The starting design is an 81-residue minibinder set against a NIPSNAP domain-containing protein from Heimdallarchaeum, whose sequence here may cover just one domain.

Target sequence: MSKKPGIYYIVMFDWPEEVSSELSKKVREFHELVEKALWIREIVAASGGIGIGATSIWLFWLQDYTDLNKLLRSEEEISKFYHEWTKEMQNVETMVREEVIFV

Starting binder: MKIDPEKYSKALTEKIKREFGENAYVIPIEDGYILIAFPDKDDPNKFDLFEFKVENNQLDFAGGGELITREELEEIIKEYQ

In silico complex, binder last:
């Protein structure tokens, strides 16, 4: 079954200096919500490694901007977790990229 | 309402049409920012609304996450021309 090219919503951030168990639990709960959302094609979460810049990246593979709005608008449970997550993190930067299909 | 071809490059105009559809509303606001509104795929009575900054004939994500009615969209269009 062919897929239409989608978009990638990319959130770059740093964890705060002190990470409480409450914050860690909330982030895990958010990730579980993201993993279960059928309209999110995939989440890639990476942290650490080598390089200058944000230490963490979460990438959301979505079909289109309507689905991105499901993450961003404040009326949904997943969106409430998303906004709480970004408020707790530091140096948050976001961007959107179009999927490139080679094959 | 359509995109003003004299205001934006051909490449940017085609990108907006491809990403948001031929019937998307593009509303210039202050300081090089635009609002783009397009029909929601799940609720036919609503529009998704996003804000972008236009730099170097490219769209930089500036904000978004509103789902608005046609009446709200018409008010926004009237406010900004």
């Amino acid at each position: 079954m062919s897929k239409k090219p989608g978009i990638y919503y990319i959130v770059m951030f740093d964890w705060p200096e002190e990470v409480s168990s409450e914050l860690s639990k909330k982030v895990r709960e958010f990730h579980e919500l993201v993993e279960k959302a059928l309209w999110i094609r995939e989440i890639v979460a990476a942290s650490g490694g080598i390089g200058i810049g944000a230490t963490s990246i979460w990438l959301f593979w979505l079909q289109d901007y309507t689905d991105l709005n499901k993450l961003l608008r404040s009326e949904e449970e997943i969106s409430k977790f998303y906004h709480e997550w970004t408020k707790e993190m530091q140096n948050v930067e976001t961007m959107v990229r179009e999927e490139v299909i080679f094959v | 309402m359509k995109i003003d071809p004299e205001k934006y490059s051909k490449a940017l105009t085609e990108k907006i049409k491809r990403e948001f559809g031929e019937n998307a509303y593009v509303i210039p606001i202050e300081d090089g920012y635009i609002l783009i509104a397009f029909p929601d795929k799940d609720d036919p009575n609503k529009f998704d609304l996003f804000e972008f900054k236009v730099e170097n004939n490219q769209l930089d994500f500036a904000g978004g996450g509103e789902l608005i009615t046609r009446e709200e969209l018409e008010e926004i269009i009237k406010e900004y021309q």

The binder's first helix, several strands and their loops meet a mostly helical stretch of the target, from Asp64 to Arg73. Binder residues Glu19, Phe20, Phe38, Phe50 and Phe52 gather around the target's Tyr65, while Lys15 and Arg18 pair with the target's Glu98. Nothing here is measured: the structures are predicted, and every effect on binding is a computed judgment of the modelled interface. Each step makes one or more substitutions in the best binder so far, called the parent.

What comes of p.Asp42Ser, at a loop residue that forms a salt bridge with the target's Lys70? The variant ranks worse than the parent and is dropped. No reliable placement on the target emerges, so its contacts cannot be read. Serine is uncharged, and losing the attraction to Lys70 is a plausible cause.

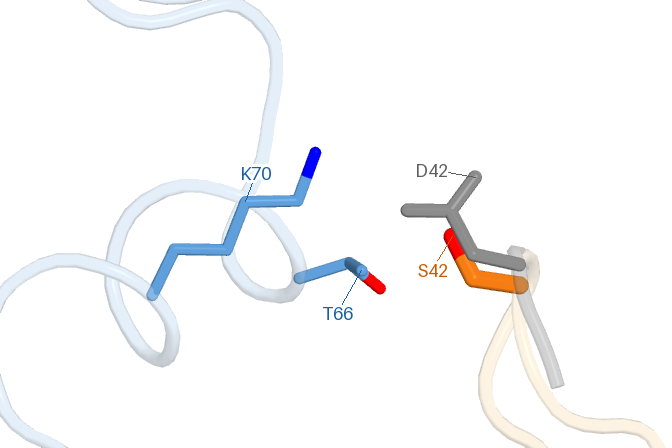
The site of p.Asp42Ser, with the old side chain in gray, the new one in orange, and target residues Thr66 and Lys70 in blue. Each close-up shows one of several predicted models, with close polar atoms joined by dashes; the discussion ignores those that don't recur across predictions.

In the third strand, Asp48 hydrogen-bonds to the target's Thr66 and Asn69 and rests against the latter. How does p.Asp48Lys fare? It ranks worse, and its binding position is uncertain. Lysine cannot accept hydrogen bonds as aspartate does, and it probably brings unwelcome positive charge toward the target's Lys70 and Arg73.

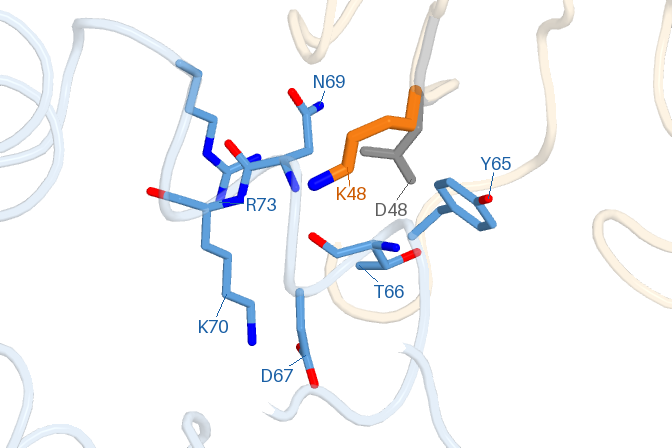
The p.Asp48Lys variant laid onto the parent's pose, with target residues Tyr65, Thr66, Asp67, Asn69, Lys70 and Arg73.

What about p.Phe20Met + p.Asp48Thr, which changes a helix residue lying against the target's Tyr65 along with that same hydrogen-bonding aspartate? The pair ranks worse, with no dependable model of the complex. The missing ring, the missing carboxylate or both could be responsible.

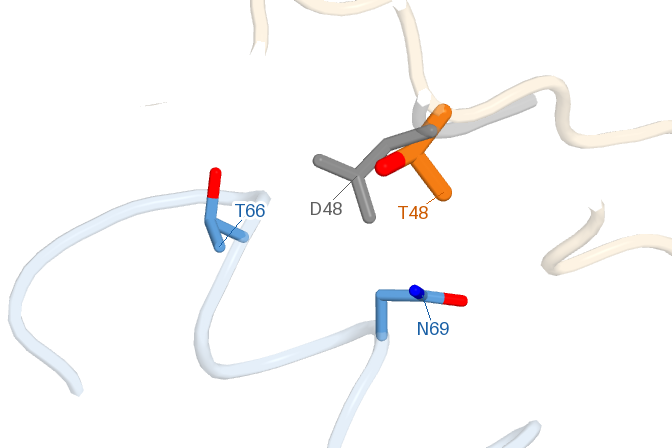
The p.Asp48Thr substitution beside target residues Thr66 and Asn69.

The binder's Gly65, in a loop, hydrogen-bonds through its backbone to the target's Asn69. What does p.Gly65Val do? The result ranks worse, and the prediction settles on no convincing arrangement. A branched side chain may crowd this spot or restrict a backbone shape that glycine adopts easily.

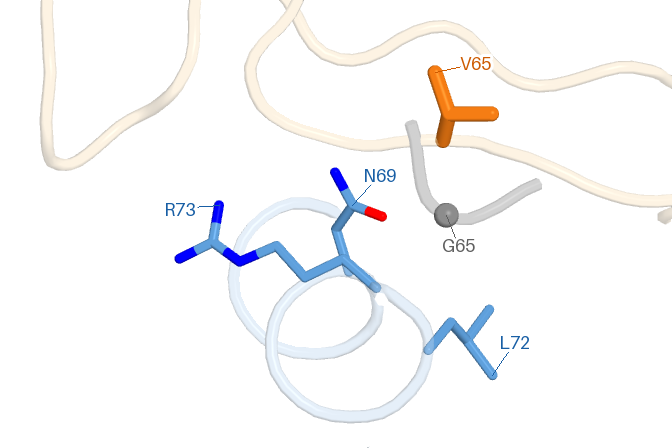
The p.Gly65Val variant laid onto the parent's pose, with target residues Asn69, Leu72 and Arg73.

The binder's Phe50, in the third strand, lies against the target's Tyr65, Leu68 and Asn69, and its Glu66, in the fifth, makes a backbone hydrogen bond to Asn69. Where does p.Phe50Ser + p.Glu66Asn lead? It ranks about level, so the parent stays. Ser50 hydrogen-bonds to Asn69, while the binder's Asn66 has no lasting contact. Binder Asp48 trades its hydrogen bond to Asn69 for a salt bridge with Arg73, and binder Phe38 and Phe61 gain packing on Thr66 and Tyr65, respectively. Gains and losses may roughly cancel.

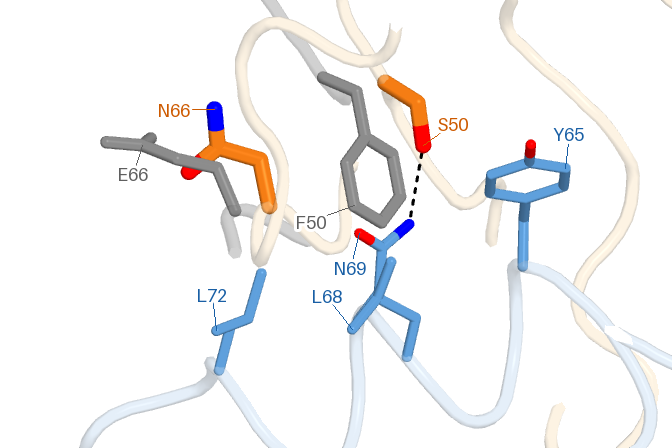
The p.Phe50Ser + p.Glu66Asn substitutions with target residues Tyr65, Leu68, Asn69 and Leu72.

How does p.Glu66Lys alone affect the binder, reversing the charge of the residue whose backbone bonds to the target's Asn69? The ranking is essentially unchanged, and the parent is kept. Lysine makes the same backbone bond, which suggests that the sign of the charge matters little here.

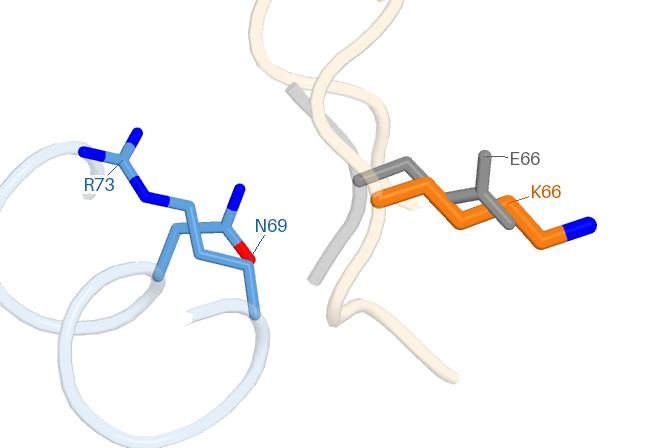
The p.Glu66Lys substitution near target residues Asn69 and Arg73.

Phe38, in the binder's second strand, sits against the target's Tyr65. What happens with p.Phe38Leu? This variant ranks worse and cannot be placed with confidence. Leucine is still hydrophobic, but it likely lacks the reach and flat face that suit a tyrosine neighbor.

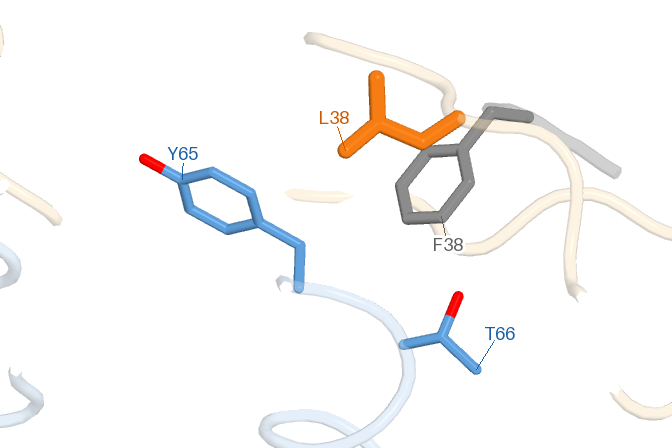
The p.Phe38Leu substitution with target residues Tyr65 and Thr66.

And p.Phe38Ser, which puts a small polar group in place of that ring against Tyr65? It also ranks worse, again without a trustworthy pose. Together, the two substitutions suggest that the phenylalanine is needed for packing, whether against the target or within the binder.

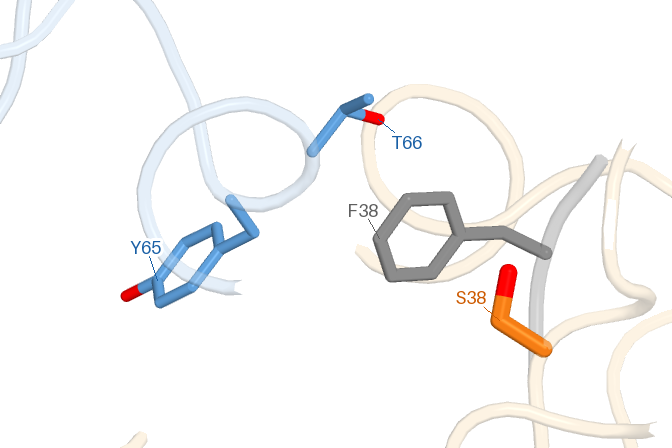
The p.Phe38Ser substitution with target residues Tyr65 and Thr66.

The binder's loop residue Lys41 forms salt bridges with the target's Asp64 and Asp67 and leans on Thr66. What follows from p.Lys41Arg? It ranks far better and becomes the parent. Arg41 keeps those contacts, packs on Asp64 and adds a hydrogen bond involving backbone with Thr66. Its broad, flat guanidinium group probably fits this acidic patch more fully than lysine's amine. The gain comes despite the target's positive Lys70 nearby, and despite losing the binder's Lys15 bridge to Glu98 and Gly65 bond to Asn69.

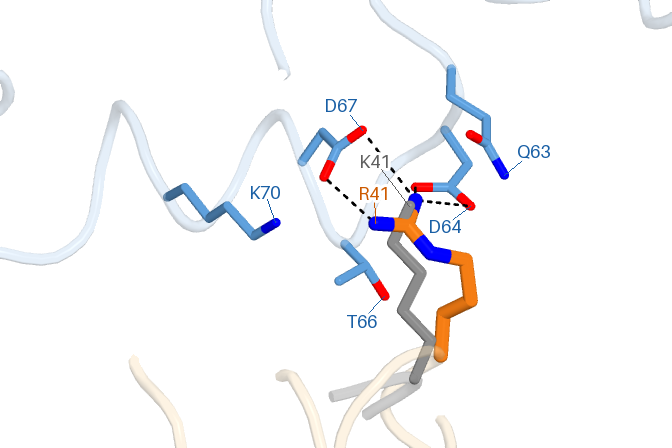
The p.Lys41Arg substitution with target residues Gln63, Asp64, Thr66, Asp67 and Lys70.

What is the effect of p.Leu49Met, at a third-strand residue that only grazes the target's Asn69? The design ranks better, and the methionine is carried forward. It is just as remote from the target as the leucine, so the contacts do not explain the gain.

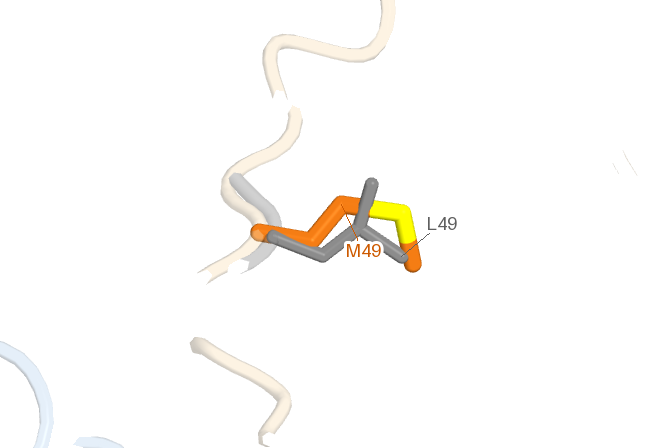
The p.Leu49Met substitution, with no target residue close enough to be drawn.

The binder's Glu19 now hydrogen-bonds to the target's Tyr65 and presses against both it and the like-charged Glu98, while Asp40, in a loop, hardly reaches the target's Thr66. How does p.Glu19Asn + p.Asp40Glu compare? It ranks better, making this the new parent. Asn19 keeps the Tyr65 contacts and hydrogen-bonds to Glu98. The longer Glu40 packs on Thr66 and forms a salt bridge with Arg73. Elsewhere, binder Leu67 gains contact with target Glu75, and binder Asp42 is no longer close to the like-charged Asp67. Relieved repulsion and the added bridge may both help, but neither substitution is tested alone.

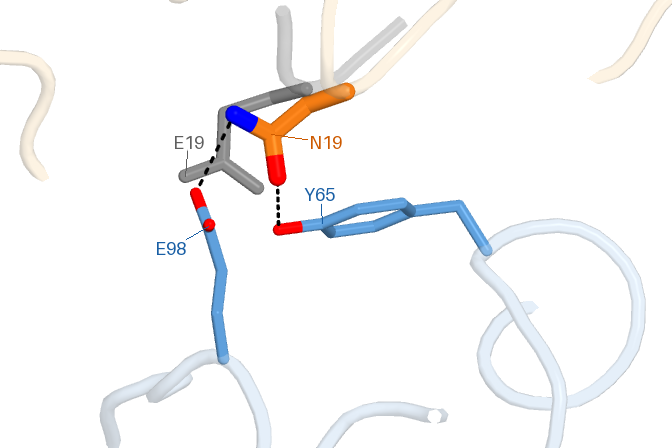
The p.Glu19Asn substitution with target residues Tyr65 and Glu98.

What does p.Arg41Phe make of the binder's hold on the target's Asp64, Thr66 and Asp67? It ranks far worse and is set aside. Phe41 finds no consistent partner, and the binder also loses Asn19's hydrogen bond to Tyr65 and Leu67's contact with Glu75. A flat side chain without charge or hydrogen-bond donors seems to offer this acidic patch little.

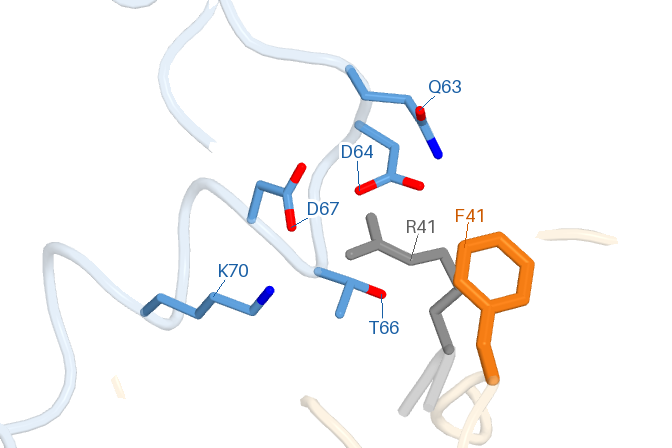
The p.Arg41Phe substitution with target residues Gln63, Asp64, Thr66, Asp67 and Lys70.

In this parent, the binder's Gly65 just brushes the target's Asn69, Leu72 and Arg73. What does p.Gly65Gln bring? The variant ranks worse. Glutamine packs on Leu72 and binder Arg41 reaches Gln63, but the binder loses Phe50's contact with Leu72, Glu40's bridge to Arg73 and Asn19's hydrogen bond to Tyr65. As with valine, added bulk may disturb more than it contributes.

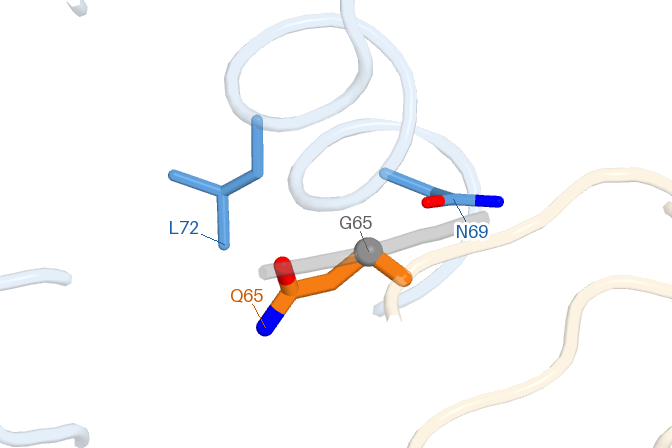
The p.Gly65Gln substitution with target residues Asn69 and Leu72.

The binder's Phe50 now spans the target's Tyr65, Leu68, Asn69 and Leu72. How does p.Phe50Leu turn out? It ranks worse than the parent. Leu50 retains only Tyr65 and Asn69, and binder Leu67 leaves Glu75, though Phe61 picks up Tyr9 and Leu72 and Arg41 picks up Gln63. Reduced coverage is the likely cost. Serine was tolerated here, but it offered a hydrogen bond and came with a second substitution in an earlier parent, so size may not be the whole story.

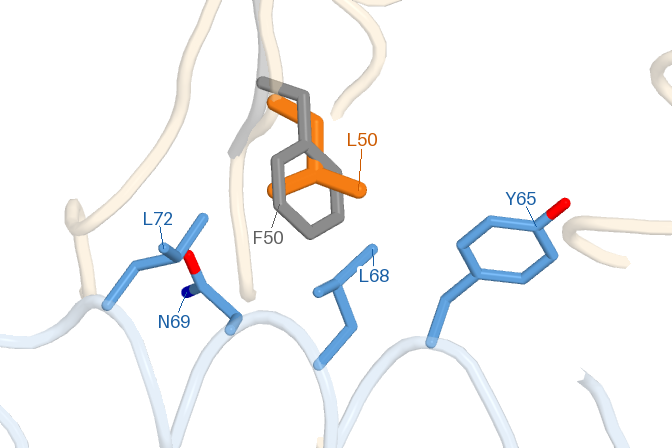
The p.Phe50Leu substitution with target residues Tyr65, Leu68, Asn69 and Leu72.

What happens when p.Glu66Leu puts a hydrophobic side chain on the binder residue whose backbone bonds to the target's Asn69? The design ranks worse. That bond survives, so the contacts give no explanation. Since lysine was tolerated, the position may simply prefer a polar side chain.

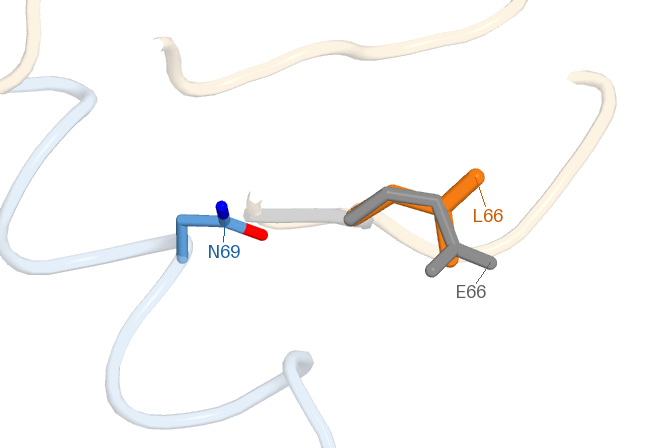
The p.Glu66Leu substitution beside target residue Asn69.

The binder's Arg18 pairs with the target's Glu98, and its Glu40 pairs with Arg73 while resting on Thr66. What is the outcome of p.Arg18Tyr + p.Glu40Tyr? The combination ranks far worse. Tyr18 packs on Glu98 and Tyr40 on Thr66, but the salt bridges are gone, as are binder Arg41's hydrogen bond with Thr66 and Leu67's contact with Glu75. Packing appears a poor trade for charge pairing, though the loss cannot be assigned to either substitution.

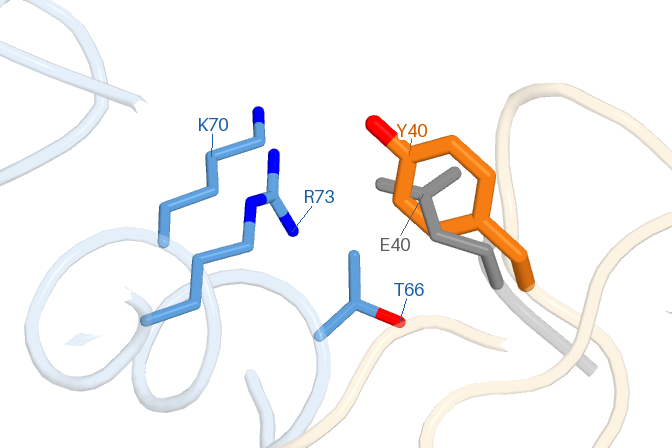
The p.Glu40Tyr substitution with target residues Thr66, Lys70 and Arg73.

The binder's Asp48 now bridges to the target's Arg73 as well as hydrogen-bonding to Thr66 and Asn69. Where does p.Asp48Leu leave the design? It ranks far worse. Leu48 merely packs on Tyr65 and Asn69. Binder Glu40 gives up its Arg73 bridge and Thr66 packing for a hydrogen bond to Thr66, and Phe50 loses Leu68. Every variant lacking Asp48 has ranked worse, suggesting that its carboxylate organizes this polar region.

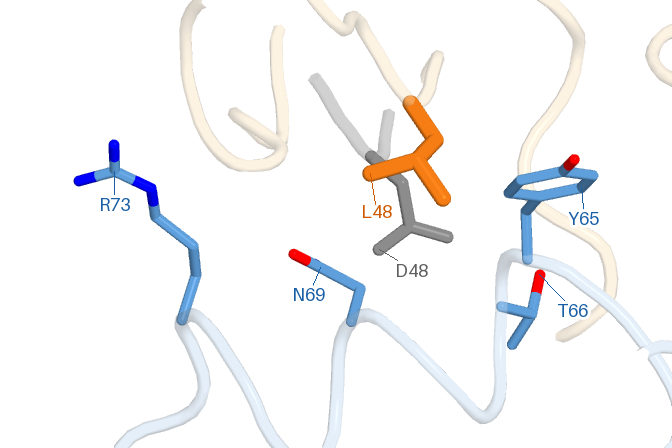
The p.Asp48Leu substitution with target residues Tyr65, Thr66, Asn69 and Arg73.

What comes of p.Phe20Leu, at the binder helix position that lies against the target's Tyr65? This variant ranks far worse, and the parent stands. Leu20 still touches Tyr65, and the only contact lost is binder Leu67's with Glu75, which hardly explains so large a drop. The aromatic ring may fit the tyrosine more closely or help position the binder's helix.

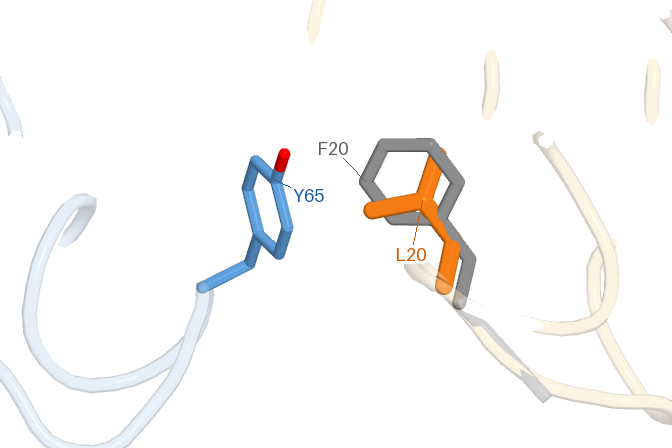
The p.Phe20Leu substitution beside target residue Tyr65.

The best design overall carries p.Glu19Asn + p.Asp40Glu + p.Lys41Arg + p.Leu49Met. It ranks far better than the start, and its interface is predicted with confidence.

Final binder: MKIDPEKYSKALTEKIKRNFGENAYVIPIEDGYILIAFPERDDPNKFDMFEFKVENNQLDFAGGGELITREELEEIIKEYQ

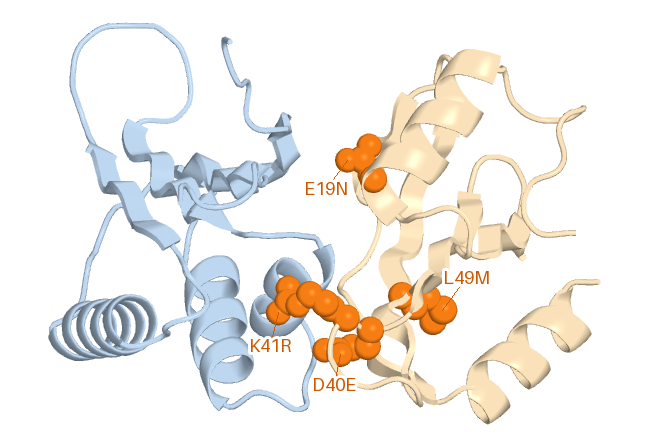
The whole final complex, with the target pale blue, the binder pale orange and the side chains that differ from the start as orange spheres.

The predictions favor a binder that surrounds the target's Tyr65 with aromatic rings: phenylalanine at binder positions 20 and 38 and, less strictly, at 50, where it also covers Leu68 and Leu72. Around that core they favor matched charges, above all Arg41 facing the target's Asp64 and Asp67. Binder Asp48 serves Thr66, Asn69 and Arg73, and Asp42 meets Lys70. With evidence only from paired substitutions, they also favor Glu40 toward Arg73, and Arg18 and neutral Asn19 toward Glu98. Methionine is preferred at binder position 49, for unclear reasons. The predictions argue against shrinking the rings to leucine, replacing the charged contacts with hydrophobic ones, adding bulk at the binder's Gly65, or putting leucine at its position 66.